Q: The target is a dTTP/UTP pyrophosphatase from Pseudomonadota, and the starting design is a 74-residue minibinder.

Target sequence: MQAEDLKLILASTSPRRRELLGRFGLPFEVLGVEVEEVPRCGEAAEDYVRRVASDKSARGQSMAPSDAAVLAADTEVVLDGQIFGKPQGAEHAREMLGRLSGRTHEVLSAVSLRRGDCHWQALSVSRVRFRDLGLEEIDAYWASGEPADKAGAYAIQGRGELFVAELQGSFSGVMGLPLLETARLLRHLGLGTARLLAGAAP

Starting binder: NERRLRRRLLRQALEEIEELRDDPNASLEIRPNPGGDGVTIIVTRRSASSIEEYTIPVPVDDEELVRRRRRRRR

Computed backbone of the complex, before any changes:
Amino acid sequence: MQAEDLKLILASTSPRRRELLGRFGLPFEVLGVEVEEVPRCGEAAEDYVRRVASDKSARGQSMAPSDAAVLAADTEVVLDGQIFGKPQGAEHAREMLGRLSGRTHEVLSAVSLRRGDCHWQALSVSRVRFRDLGLEEIDAYWASGEPADKAGAYAIQGRGELFVAELQGSFSGVMGLPLLETARLLRHLGLGTARLLAGAAP
Amino acid sequence: NERRLRRRLLRQALEEIEELRDDPNASLEIRPNPGGDGVTIIVTRRSASSIEEYTIPVPVDDEELVRRRRRRRR
């Protein structure tokens, strides 16, 4: 498989995912997709995140040329089996970060790759432990604006890293696109790890 | 054309499956398609922090590419 024969599409408008995928030095196009992002009754968080990523790649594939490879992802912050969404305001963010304080939570990132009739998926599970957080620093963090549009009310790639005492798993998975798992999926398109490390040159 | 792409993707998947045959964290399942229109290969790999799942449909016309898998792996 020649890289120039590959049409790769990222079915996401997330700037973080575009930046992360871009680290591989591959040409790709971005395609905005809309899917239902509502957990079903009784649906485990792992099943939910895999379903949403899969729905995004399927939707993207329906809008793409028939020979395109379509990549999508979904990321969720989970504590005690509960999915933490985006904060609805300062009080909600304080409650969320207060619950995460001093505890280990999971960040689940699913990646879905489709081409032709094939579907390759990966689920990255990271465990993130927060140190004990004081109310004053939670309020200061909210005032920065960084948590307002982030699941779990924090961004590990930003100032939110100051809360993180330990990470087990994938830093890029916590950001929204686990690079190791994504690279493994891209191998099915003929793109070996050595090529992804070196960039595009044959 | 669609048939050529499908066969190429299937061959690439089968090559990776051969590389996984000695991996104790990998499993392979062959499942009949609904309606009897061939089979689907499900490959699962697990590590400490990730789970991968590959779903590779094989219509009846392409089952000959899979027959080398008939070797034992349990």

Where does the binder sit?

A: Along a target strand and the helix beside it. All structures and binding changes here are computational predictions, not experimental observations. The binder's third strand and the loop before it form backbone hydrogen bonds with target H119, Q121, L123 and V125. Binder E52 makes a salt bridge with target R184, while binder Y54 rests against target W120 and H188. The binder's first helix lies near target R115 and H188. Each design mutates the template, meaning the best binder so far.

Q: What does E16→F + S49→E + E52→A + Y54→E do?

A: It is computed to be unfavorable. It removes the salt bridge to target R184 and the side chains that hydrogen-bond to target H188. Those losses may matter, but the design cannot be placed reliably, so its new contacts are unknown.

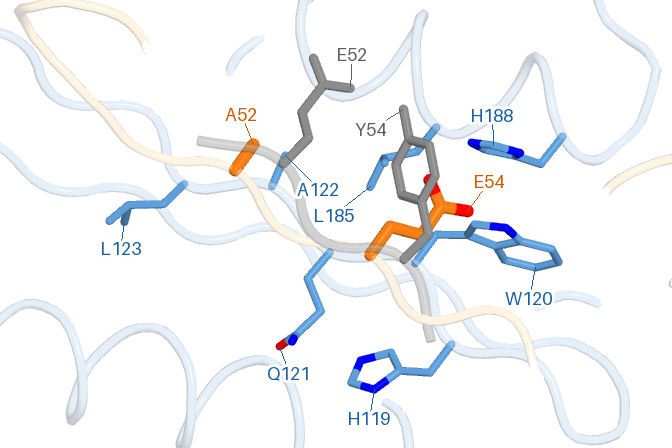
Y54→E + E52→A is overlaid on the template's pose, with old side chains gray, new ones orange, and target residues including W120, A122 and H188 blue. Throughout, dashed lines are the polar contacts of just the one model drawn; the discussion ignores those that don't recur across predictions.

Q: And Q12→T + E16→T + S50→Q + Y54→Q?

A: This too is computed to be unfavorable. In the template, binder E16 and Y54 engage target H188, binder Q12 grazes it, and binder S50 touches target E181. With no dependable arrangement for the mutant, the cause stays open.

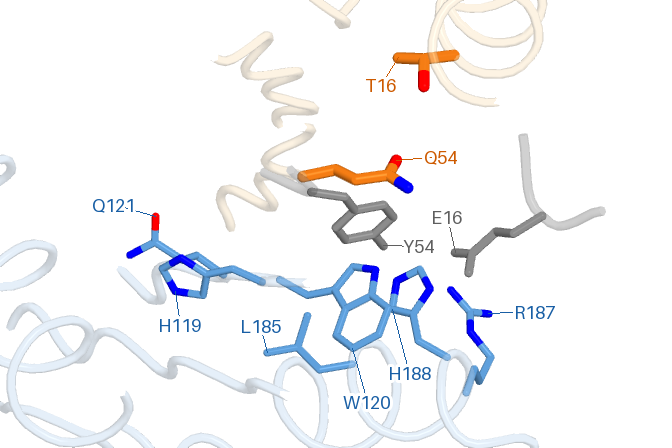
Y54→Q + E16→T is shown near target W120, R187 and H188.

Q: What about L5→Y + Y54→N?

A: The pair is computed to be unfavorable, so the starting binder remains the template. Binder L5 originally touches target D67, and binder Y54 meets target W120 and H188. Where their replacements sit is uncertain, and neither can be blamed alone.

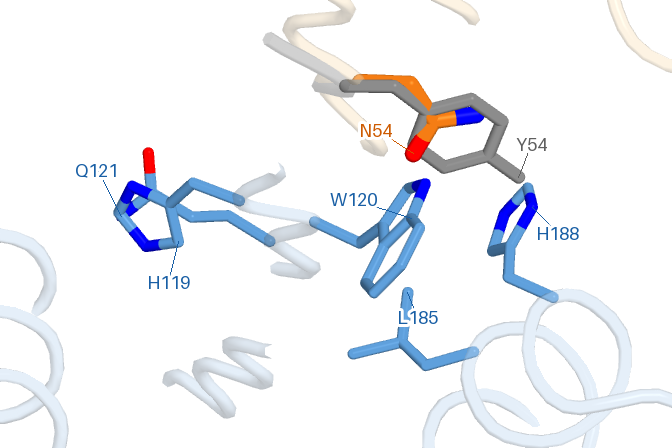
Y54→N appears beside target W120, L185 and H188.

Q: How does R8→F + E52→F fare?

A: It is computed to be strongly favorable and becomes the template. Binder R8 holds a positive charge near target R115, whereas F8 nestles against target M1 and L189. Binder F52 gives up the salt bridge but keeps contact with target A122 and R184 and adds E181 and L185. Binder L9 also reaches target C118 and W120, though binder Y54 loses its hydrogen bond. Less repulsion and broader nonpolar contact plausibly explain the gain, which belongs to the pair.

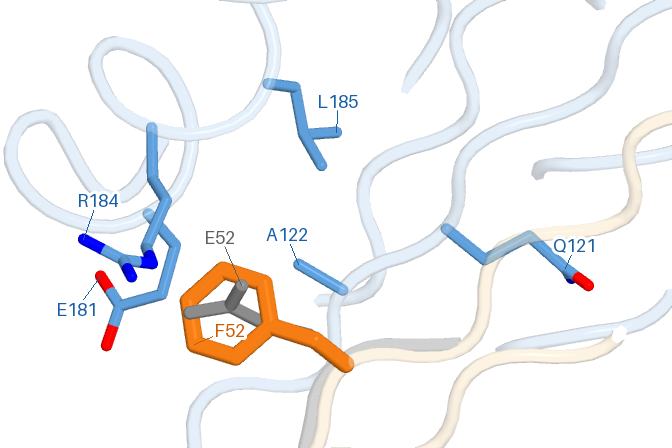
E52→F is drawn among target A122, E181, R184 and L185.

Q: What happens with F52→E + Y54→L?

A: The result is computed to be strongly unfavorable. It removes the ring lying against target A122 and L185 and the one against target W120 and H188. Lost packing is a reasonable guess, but no trustworthy placement confirms it.

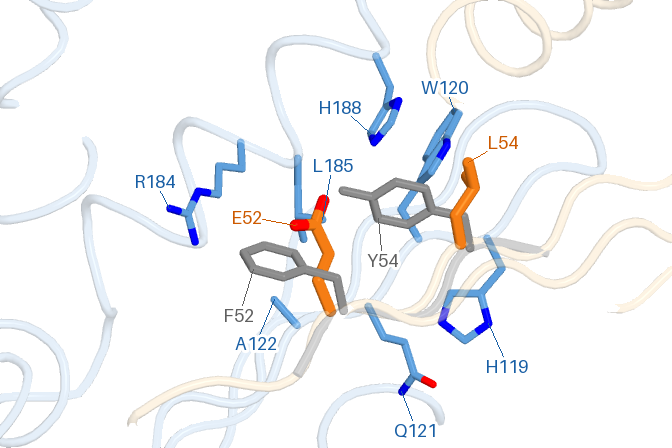
F52→E + Y54→L is shown with target W120, A122, R184 and H188.

Q: And F8→R + I51→S + F52→V + P57→I?

A: That set is also computed to be strongly unfavorable. Both new phenylalanines go, along with binder I51, which touches target L123, and binder P57, which touches target D117 and C118. Arginine may restore the repulsion with target R115, although the mutant's position is unresolved.

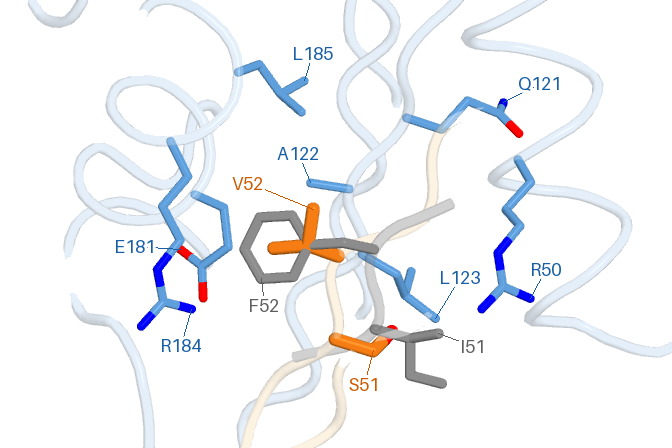
F52→V + I51→S appears near target A122, L123 and R184.

Q: What comes of L9→H + I51→T + E53→I + T55→I?

A: Together they are computed to be favorable, and all enter the template. Binder H9 stays against target C118 and W120 and hydrogen-bonds to target R115, which a leucine side chain cannot do. Binder I53 gains contact with target R50, while binder T51 loses side-chain packing against target L123. The backbone pairing survives all the strand mutations. The new contacts may outweigh the losses, which include a salt bridge from binder E19 to target R187.

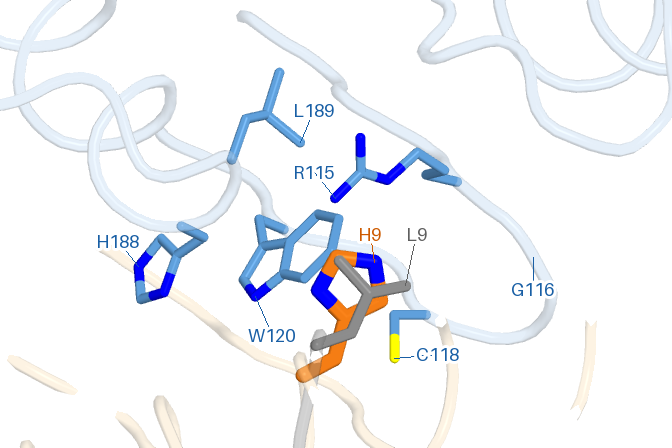
L9→H is drawn with target R115, C118, W120 and H188.

Q: How about R4→M + R45→Y + I53→Y + Y54→I?

A: This design is computed to be unfavorable. Locally it looks reasonable: binder Y45 hydrogen-bonds to target R184, binder Y53 adds packing against target Q121, and binder I54 still meets target W120 and H188. Binder position 4 makes no lasting contact either way. However, binder F8 leaves target L189 and binder H9 leaves target C118 and W120, so a loosened first helix may be the cost.

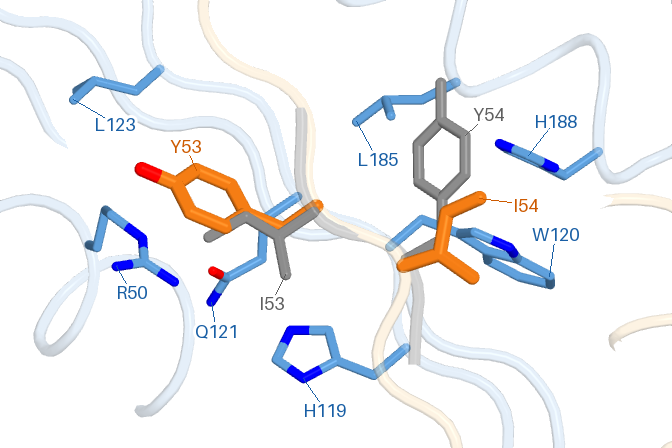
I53→Y + Y54→I is shown beside target R50, W120, Q121 and H188.

Q: What does R45→H + Y54→S + D61→E give?

A: A change computed to be favorable, and a new template. Binder R45 sits near the similarly positive target R184, whereas the largely neutral H45 leans on that arginine and hydrogen-bonds to it. Binder E16 gains a salt bridge there too. The small binder S54 only brushes target W120 and H188, but binder I56 now meets W120. Binder E61 has no stable target partner. Better chemistry around target R184 may drive the gain; the tyrosine is dispensable in this combination, though serine itself need not be helping.

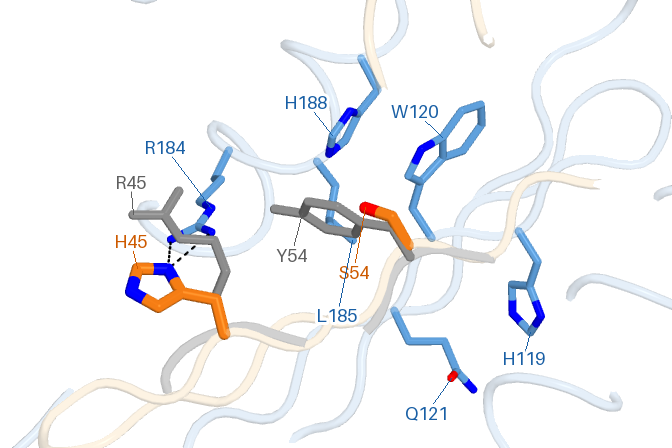
Y54→S + R45→H appears with target W120, R184 and H188.

Q: What about the loop mutations S47→P + S49→R?

A: They are computed to be strongly unfavorable. Binder R49 keeps the backbone bond to target V125 and adds contact with target Q168, while binder position 47 goes from no steady contact to skimming target R184. These contacts do not explain the drop. Proline might strain the loop, but that is conjecture.

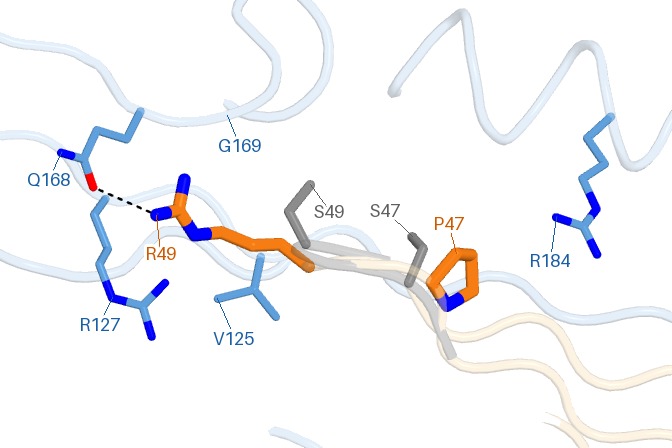
S49→R + S47→P is drawn near target V125, R127, Q168 and R184.

Q: And F8→R + T51→I + F52→E + I53→V?

A: The combination is computed to be unfavorable by a wide margin. Binder R8 trades packing against target M1 and L189 for a like charge near target R115. Binder E52 regains its salt bridge to target R184, but binder E16 and H45 lose their hold on that arginine. Since the backbone bonds at binder positions 51 and 53 persist, replacing the rings with charges is the likelier cause.

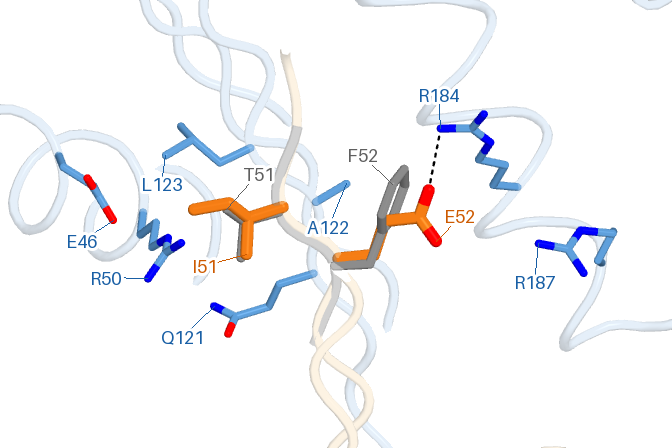
F52→E + T51→I is shown among target A122, L123 and R184.

Q: How does S49→E + F52→L + I53→V compare with the template?

A: It is computed to be unfavorable. Binder L52 touches the same target residues as phenylalanine, and the backbone bonds remain. Elsewhere, binder F8 slips off target L189, and binder E16 and H45 lose their polar links to target R184. The mutations may subtly change how the binder sits.

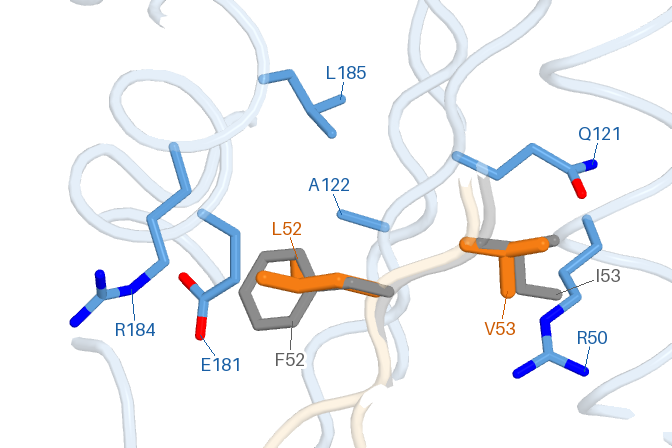
F52→L + I53→V appears beside target R50, A122, E181 and R184.

Q: What is the effect of S50→A + I56→L?

A: The effect is computed to be unfavorable. Alanine lacks the hydroxyl through which binder S50 hydrogen-bonds to target E181, while binder L56 still touches target C118 and W120. Again binder F8 loses target L189, and the polar links to target R184 break. The missing hydroxyl is a plausible contributor, but it is not isolated.

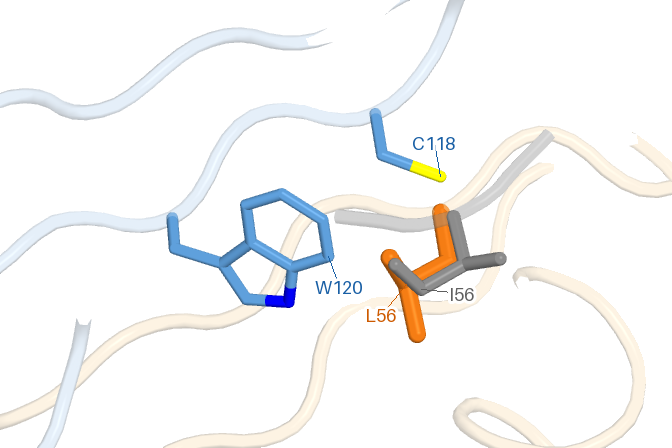
I56→L is drawn against target C118 and W120.

Q: What about F52→W + I55→T + P57→D?

A: These mutations are computed to be strongly unfavorable. Binder D57 gains a backbone bond to target D117 but puts one negative charge beside another. Binder W52 and T55 keep their predecessors' partners, while binder I56 loses target W120. Charge repulsion, tryptophan's bulk or both could be responsible.

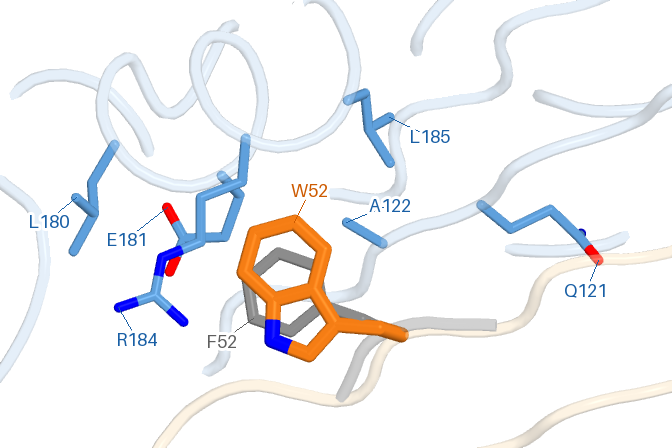
F52→W is shown with target A122, E181, R184 and L185.

Q: And H9→L + P32→V + H45→Q + V60→L?

A: Relative to the template, this is computed to be unfavorable. Binder H9 by now hydrogen-bonds to the backbone of target H188; leucine lies against target R115, C118 and W120 but cannot supply that bond. Binder Q45 keeps a hydrogen bond to target R184 without histidine's packing, and binder E16 loses its salt bridge. Binder positions 32 and 60 make no persistent target contact, so suspicion falls mainly on losing the histidines.

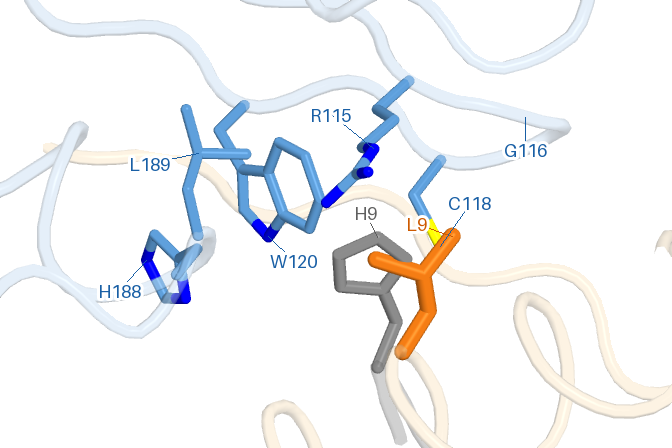
H9→L appears near target R115, C118, W120 and H188.

Q: How does N1→K + L5→E + I56→V turn out?

A: It is computed to be unfavorable. Binder E5 forms a salt bridge with target R115 but lacks leucine's contact with target M1. The shorter binder V56 reaches target C118 but not W120, and binder position 1 has no regular partner before or after. The added charge pair apparently fails to repay the lost packing.

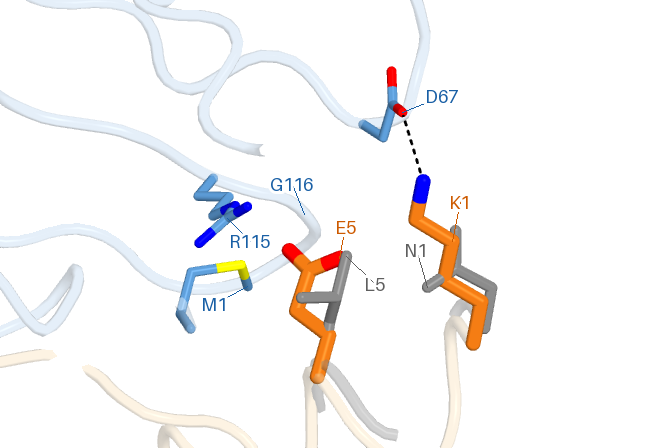
L5→E + N1→K is drawn with target M1, D67 and R115.

Q: Which design is best overall?

A: The one combining R8→F + E52→F, then L9→H + I51→T + E53→I + T55→I, then R45→H + Y54→S + D61→E. Against the start it is computed to be strongly favorable, and its interface is predicted with confidence.

Final binder: NERRLRRFHLRQALEEIEELRDDPNASLEIRPNPGGDGVTIIVTHRSASSTFISIIPVPVEDEELVRRRRRRRR

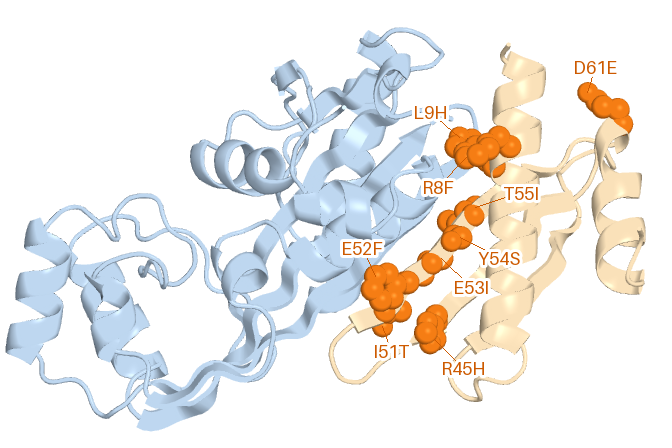
The whole final complex shows the target in pale blue and the binder in pale orange, with side chains that differ from the start as orange spheres.

Q: What does this target want from a binder?

A: The predictions favor a binder strand paired backbone to backbone with target H119 through V125, flanked by nonpolar packing. They favor phenylalanine at binder position 52, against target A122, E181 and R184, and at binder position 8, against target M1 and L189. Binder L5, I56 and P57 extend that packing around target R115, C118 and W120.

They also favor polar groups that both pack and hydrogen-bond: binder H9 by target W120 and H188, binder H45 on target R184, and binder S50 on target E181. Binder E16 adds a complementary charge for target R184.

They disfavor like charges near target R115, R184 or D117, trading packing for a salt bridge, and the proline and arginine combination in the loop before the pairing strand. Because every design changes several residues, these preferences are inferred from combinations rather than established one position at a time.